User: What surface does this 65-residue minibinder cover on its target, a DUF4292 domain-containing protein from Imperialibacter?

Target: MKNRLLPQAGLIALILFVSCNKKLAYFDFLERNKLDVQEINFDYFSTKTKINYTEGDNKINASANIRIRKDSIIWFSLTPALGIEAARGIITKDSLVVVDRLNKVYFVYTYASLSEKYNFNIDYQLLEAIFLGNPPRNIKENERVVRETDYAMVEQKEGEVTFNNYISTKTSKLEKLSIVDLPTTNTLNITYSDFQVVDEFHIFPFQSLISLVYNKPGTAEAFNTQIEIEHNKAEVEDGKKMKFPFNIPQKYERK

Starting binder: MDDFDDDFDDDDDLYDRFMRAASPDWARLMRRHRARLDAGDPFGGLPPPFALLLSAFGLVSPEDF

Predicted structure:
Amino acid sequence: MKNRLLPQAGLIALILFVSCNKKLAYFDFLERNKLDVQEINFDYFSTKTKINYTEGDNKINASANIRIRKDSIIWFSLTPALGIEAARGIITKDSLVVVDRLNKVYFVYTYASLSEKYNFNIDYQLLEAIFLGNPPRNIKENERVVRETDYAMVEQKEGEVTFNNYISTKTSKLEKLSIVDLPTTNTLNITYSDFQVVDEFHIFPFQSLISLVYNKPGTAEAFNTQIEIEHNKAEVEDGKKMKFPFNIPQKYERK
Amino acid sequence: MDDFDDDFDDDDDLYDRFMRAASPDWARLMRRHRARLDAGDPFGGLPPPFALLLSAFGLVSPEDF
Repeated sequence: MKNRLLPQAGLIALILFVSCNKKLAYFDFLERNKLDVQEINFDYFSTKTKINYTEGDNKINASANIRIRKDSIIWFSLTPALGIEAARGIITKDSLVVVDRLNKVYFVYTYASLSEKYNFNIDYQLLEAIFLGNPPRNIKENERVVRETDYAMVEQKEGEVTFNNYISTKTSKLEKLSIVDLPTTNTLNITYSDFQVVDEFHIFPFQSLISLVYNKPGTAEAFNTQIEIEHNKAEVEDGKKMKFPFNIPQKYERK
Repeated sequence: MDDFDDDFDDDDDLYDRFMRAASPDWARLMRRHRARLDAGDPFGGLPPPFALLLSAFGLVSPEDF
């Protein structure tokens, strides 16, 4: 006659063993999913920048001066030909305004209108983070992480858009960002490189390579754009206010 | 050093000065952009420098040029 206590004790031990292994796997999962992501932070930041744009046979460049008040303002001045500032813009949490000096017009964009056009949430945090080489969405501990030898990839989803953040295991910096709109497969890829120390404490990518794949609605046509951003100067300013000079001449027409 | 003027003066010949100094590719792009502005195309109204910056952030498509 088989002992009924032995089968019941074995089942209880198996349940406890499974529960213990689940707890051990859970703790190991938490430790392995902790990420050290180093972001640049400051009161004021400025760069002198070269922008190279390539689309098909079109190859243009411009010099830019860019100034940032953290979490508040991105200001830029674009000089596509030596001595000729063609445009100046200011990006805030409320809107994007660009003055076109060549055509004597100005543009005002809202995040609502941009988000509708590109079918995902576009906000100030996204624009500032992309420029700085920071993750555009705050990384949460419960997000999916894929670990490789040289990087950890953090997957984030926002509606039908996927963000893939590739964090270097060596530097803890964001080295690649991929944003994919799943319905259209429109894709923005950014590779950050040439990391340099700024102001003794900050690591900043002096080079960004941006690749955009845009699929034209209702066709099989796809467009590929490459933009290379090369900074030759970057400065952090804490405790000294930076100016953001901006005005719209009265004769300029809003478009 | 802050070299930037607080006022944008209206320079009547700035477009012509730009077109004389611009690369052939810039000149072609600017002519296309101005033609779109004159036609009232909402995204053809983006200036090439601004469209370049927005393309860098993935906010405009290449066909908007």

Advisor: It covers a broad, largely hydrophobic face of β-strands, along with neighbouring helices and loops. The binder's third helix lies against target residues including I51, F76, V98 and F131. Its first two helices meet the target around I60, P80 and L102, and its acidic N-terminal loop runs past the target's R88 and K104. All structures and binding outcomes here come from computation, not from measurement.

User: The opening round tries L29→I, in the binder's second helix. How does it fare?

Advisor: It ranks about level with the starting design, which remains the current lead. Leucine and isoleucine are hydrophobic residues of equal size, and both rest against the target's I60, so moving the branch point seems to matter little.

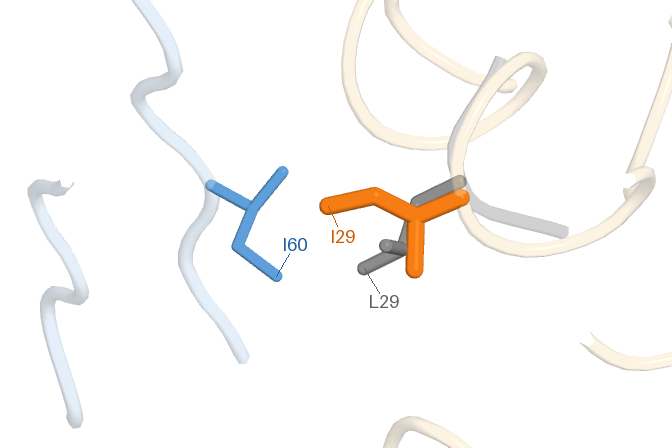
L29→I beside target I60, with the old side chain in gray, the new one in orange and the target in blue. The close-ups each come from a single predicted structure, whose polar contacts are dashed; the discussion ignores those that don't recur across predictions.

User: What about D10→T, in the N-terminal loop?

Advisor: The ranking hardly moves. Aspartate forms a salt bridge with the target's K104, which the uncharged threonine only grazes. The binder's D12 also pairs with that lysine in the current lead, perhaps making this bridge dispensable.

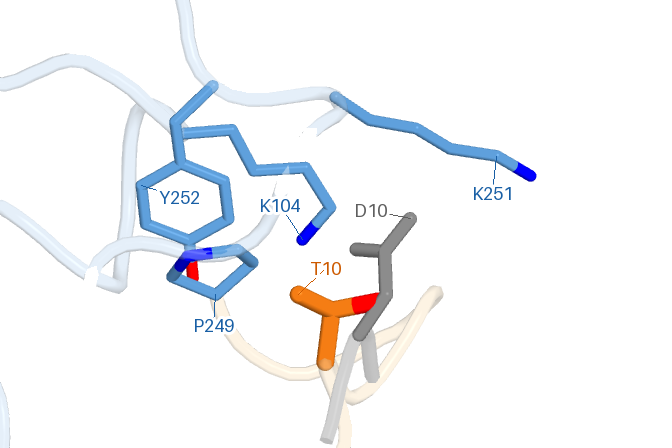
D10→T with target residues K104, P249, K251 and Y252.

User: And F4→M, earlier in that loop?

Advisor: It ranks about the same. Phenylalanine lies across the target's N65, R67, W75, S77 and R88, whereas methionine finds no lasting partner, and the binder's D7 picks up target N247. The ring's contacts may be worth less than their extent suggests.

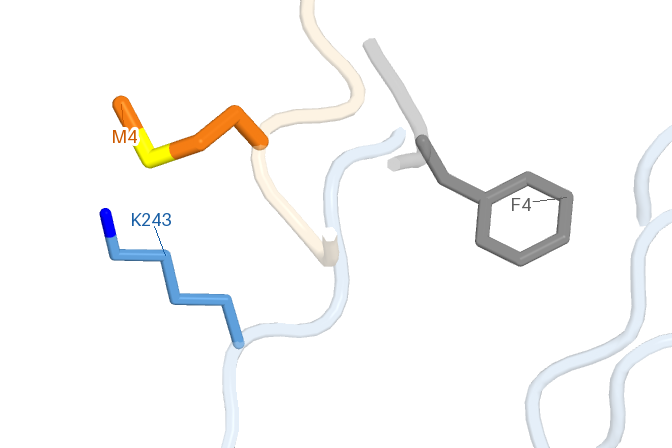
F4→M with target K243, the old binder superimposed on the new pose.

User: How does L54→V do in the third helix?

Advisor: There is no real change in rank. Neither side chain keeps in steady contact with the target, which probably explains the indifference. Elsewhere, binder P49 gains target A86 and binder P62 gains target Y214, while binder F18 loses target A81.

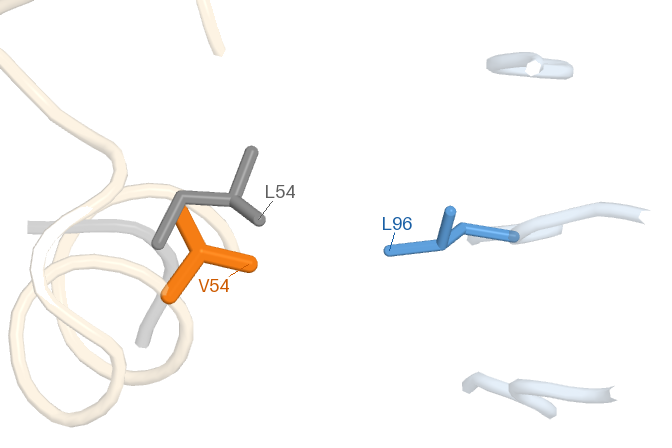
L54→V near target L96.

User: What happens with F50→L, in the same helix?

Advisor: This substitution ranks higher and is carried forward in the current lead. Phenylalanine touches the target's V98 and Y109, while leucine keeps only V98. New contacts appear along the helix, however: binder P49, S55 and A56 meet target A86, I227 and I51, respectively, although binder L37 loses target F107. A smaller hydrophobic side chain may let the whole helix settle better against the strands.

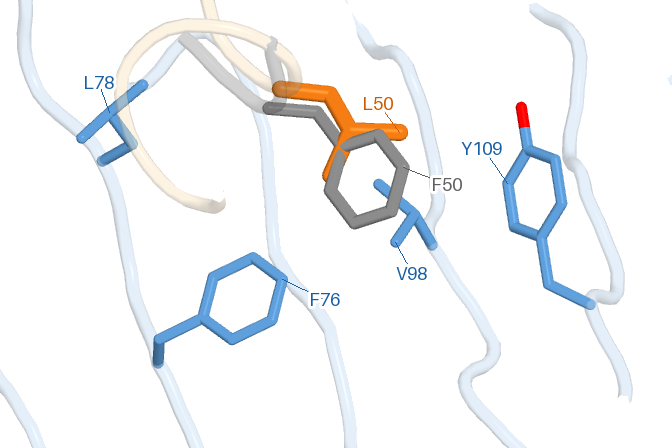
F50→L among target residues F76, L78, V98 and Y109.

User: On that background, what does F18→T do in the first helix?

Advisor: It ranks far lower, so phenylalanine stays. The ring spans a nonpolar patch formed by P80, A81, I84 and L102 in the target's loops. Threonine, short and partly polar, reaches only I84 and L102, probably leaving the patch poorly covered.

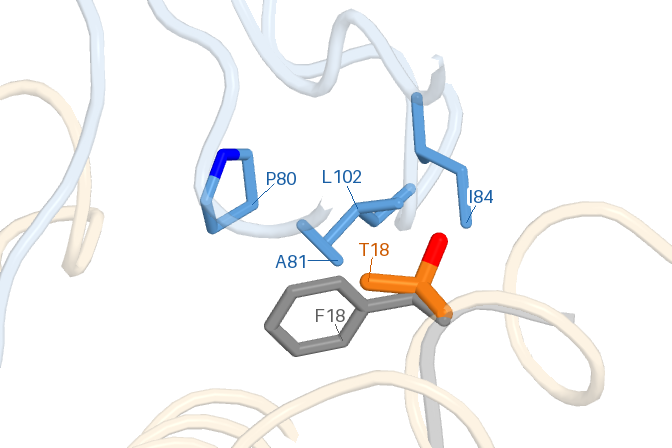
F18→T with target residues P80, A81, I84 and L102.

User: How about L46→F, in the loop before the third helix?

Advisor: The variant ranks lower than the current lead. Both side chains contact the target's Y109 and K117, so the ring adds no new partner, and the neighbouring binder P47 loses target D100. The extra bulk may displace the loop.

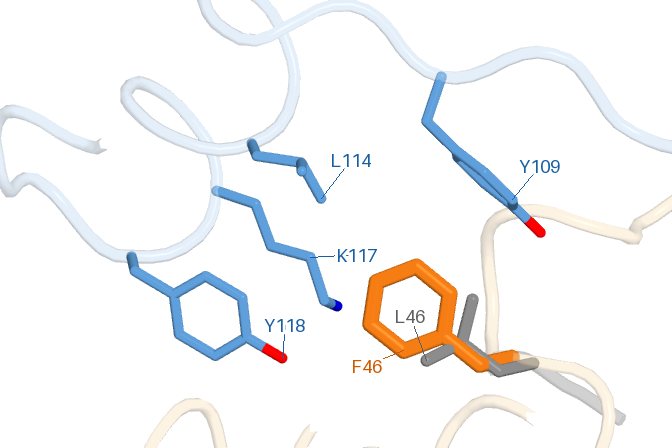
L46→F with target residues Y109, L114, K117 and Y118.

User: Back in the N-terminal loop, where does F4→L rank?

Advisor: Roughly level with the current lead. Leucine holds none of the ring's contacts, and binder D10 loses both its salt bridge to target K104 and its contact with target K251. Shedding all this without a penalty suggests that these contacts add little to predicted binding.

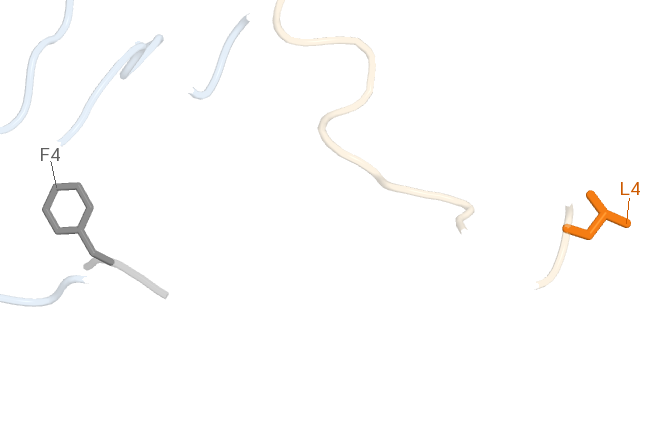
F4→L, with the old binder overlaid on the new pose and no target residue near enough to draw.

User: What does D7→Q do in the same loop?

Advisor: It leaves the rank essentially unchanged. Either residue merely brushes the target's N247, so the negative charge has no evident job here. Binder P47 loses target D100 and binder V60 loses target T225, at no apparent cost.

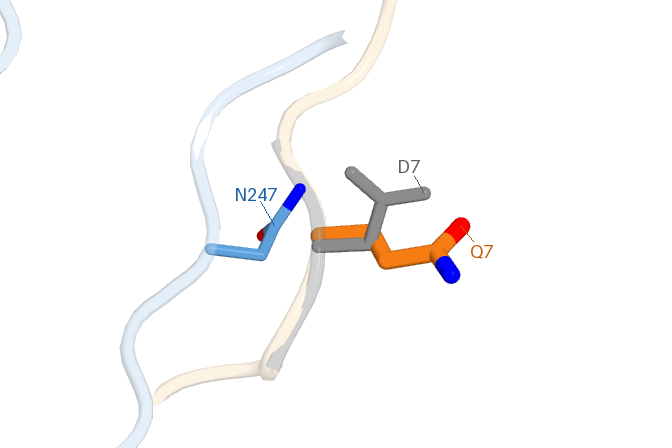
D7→Q beside target N247.

User: And the nearby D5→V?

Advisor: That round is about a tie, and the current lead stands. Aspartate has a backbone hydrogen bond with the target's R88, while valine makes no stable contact, and binder D10 slips away from target K251. The hydrogen bond appears to be expendable.

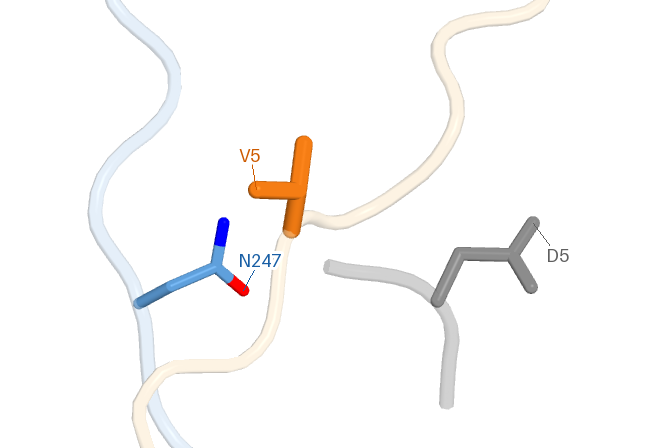
D5→V with target N247, the old binder superimposed on the new pose.

User: What comes of D25→L, in the second helix?

Advisor: It ranks much lower. Aspartate hydrogen-bonds to the backbone of the target's K59, which a leucine side chain cannot do. The variant cannot be placed reliably on the target, so its contacts are unknown. One plausible reading is that this polar contact helps position the second helix.

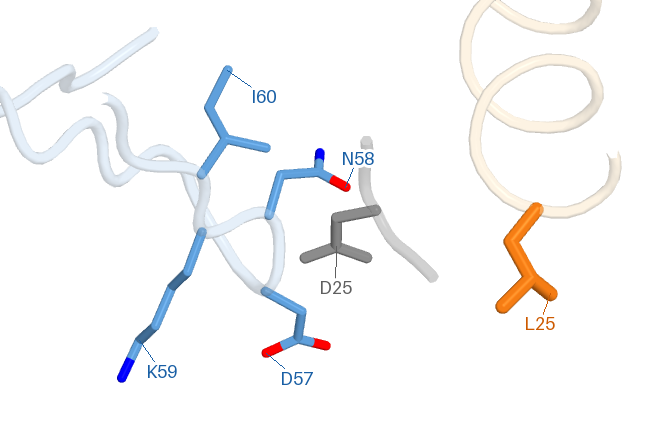
D25→L with target residues D57, N58, K59 and I60, the variant overlaid on the earlier design's pose.

User: How does L52→A, in the third helix, compare?

Advisor: Lower than the current lead. Leucine reaches the target's I51, Y53, I60, N61 and A62, while alanine retains only Y53. Contacts shift elsewhere too: binder F43 gains target Y109 and K117, and binder F8 loses target R88 and P249. Trimming the side chain to a methyl group probably removes packing that the gains cannot replace.

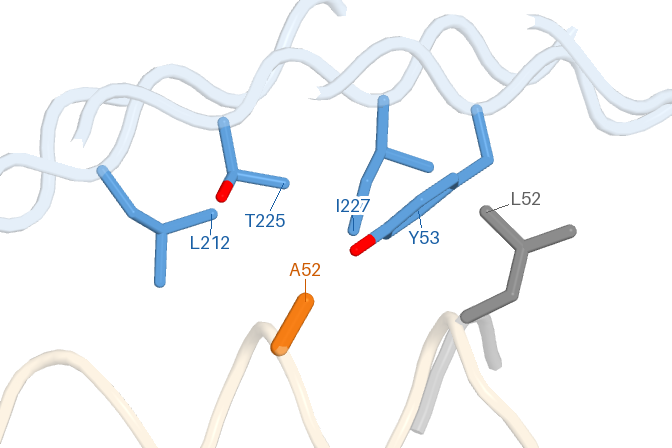
L52→A with target residues Y53, L212, T225 and I227, the old binder overlaid on the new pose.

User: Returning to the first helix, what about F18→L?

Advisor: The design ranks far lower. Leucine keeps the target's P80, I84 and L102 but misses A81. Farther away, binder A56 loses target I51 and binder V60 loses target T225 and I227, despite gains such as a salt bridge from binder E63 to target K216. Taken with the threonine result, this suggests that hydrophobicity alone is insufficient and that the patch prefers a broad aromatic ring.

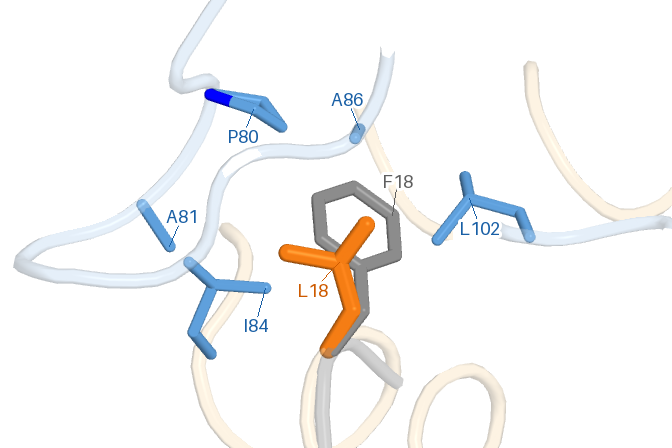
F18→L among target residues P80, A81, I84, A86 and L102.

User: What is the outcome for F4→I, in the N-terminal loop?

Advisor: Its rank is comparable to the current lead's. Isoleucine keeps the target's N65, R67 and W75, loses S77, and meets R88 through a backbone hydrogen bond. Methionine, leucine and isoleucine all leave the rank steady whether or not they hold this patch, so the position looks permissive.

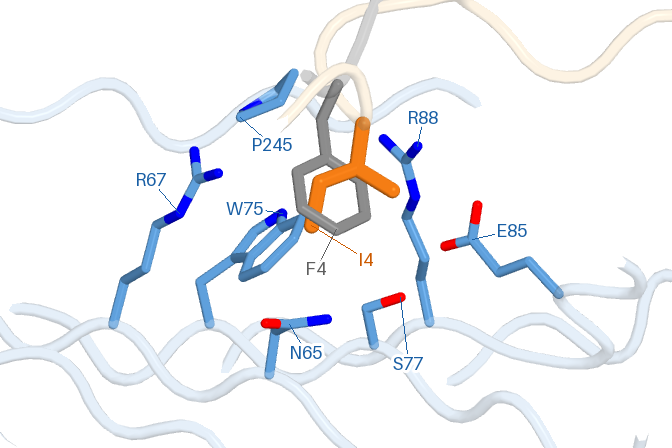
F4→I with target residues including N65, R67, W75, S77 and R88.

User: How does P49→A fare, early in the third helix?

Advisor: It ranks higher and joins F50→L in the current lead. Proline rests on the target's A86, whereas alanine only skims its L78 and A87, so the benefit probably lies elsewhere. Binder H33 gains a hydrogen bond to target D100, and binder L37 and L46 gain target F107 and Y118, respectively. Some contacts go, including a hydrogen bond from binder D64 to target Y118. Removing proline's rigid ring may let the surrounding segments fit better.

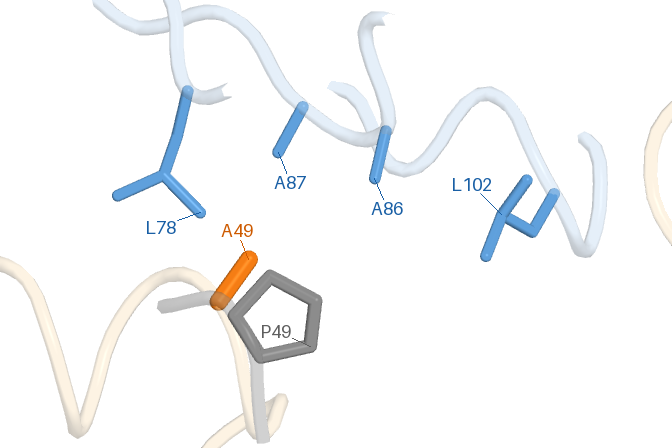
P49→A with target residues L78, A86, A87 and L102.

User: What about S61→T, in the C-terminal loop?

Advisor: The two designs rank about equally, and serine stays. It sits against the target's Y118, while threonine makes only glancing contact with K117, Y118, L212 and Y214. Binder D64 regains its hydrogen bond to target Y118, but binder L46 loses that tyrosine and binder F57 loses target I66. The added methyl group seems to bring no net benefit.

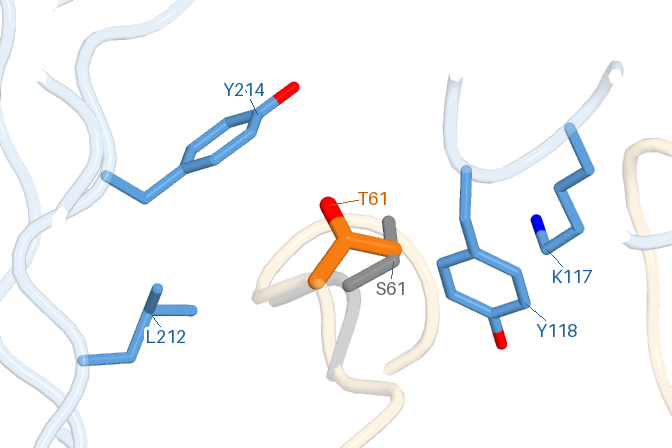
S61→T with target residues K117, Y118, L212 and Y214.

User: And A56→Q, in the third helix?

Advisor: That substitution ranks much lower. Alanine's methyl group fits against the target's I51 and I229. Glutamine keeps I229 but trades I51 for target F131, bringing a longer, polar side chain into hydrophobic surroundings. Although a few contacts form elsewhere, binder L53 loses target L78 and binder H33 loses its hydrogen bond to target D100. Crowding and burial of the amide are both plausible causes.

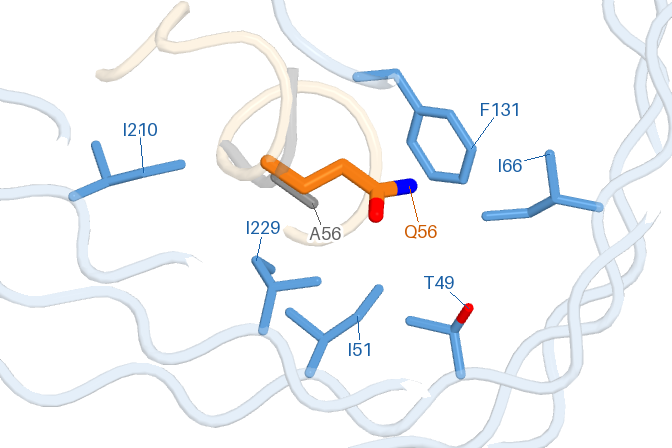
A56→Q among target residues T49, I51, I66, F131, I210 and I229.

User: Which design comes out best overall?

Advisor: The one carrying P49→A/F50→L. It ranks far higher than the starting binder, and its interface is predicted with confidence.

Final binder: MDDFDDDFDDDDDLYDRFMRAASPDWARLMRRHRARLDAGDPFGGLPPALALLLSAFGLVSPEDF

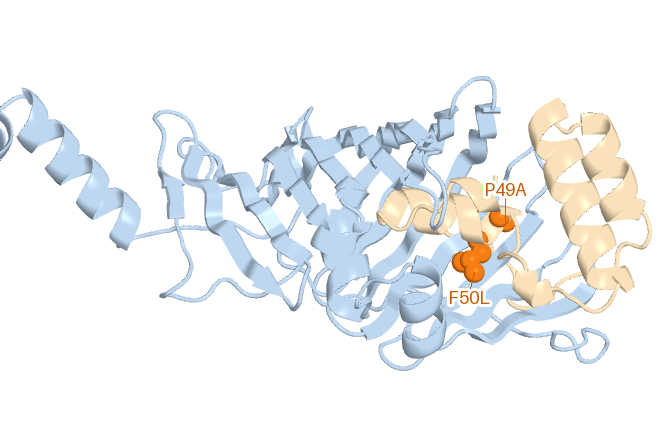
The final complex, with the target in pale blue, the binder in pale orange and the P49→A/F50→L side chains as orange spheres.

User: So what does this target want from a binder?

Advisor: The predictions favor a hydrophobic third helix with side chains sized to fit the target's strands. On the binder, that means alanine over proline at 49, leucine over phenylalanine at 50, leucine's reach at 52 and a small nonpolar residue at 56. Binder L53 and F57 extend this face, and W26 sits against target I60 and P80, though no substitution tests those positions.

Outside that helix, the predictions favor an aromatic ring at binder position 18 for the target patch around P80 and L102, aspartate at 25 for the backbone of target K59, and leucine at 46 beside target Y109. Binder positions 4, 5, 7, 10, 29, 54 and 61 tolerate the single substitutions tried. The changes to avoid are shrinking the binder's F18 or L52, removing the hydrogen-bonding group at 25, adding a ring at 46, and placing a long polar side chain at 56.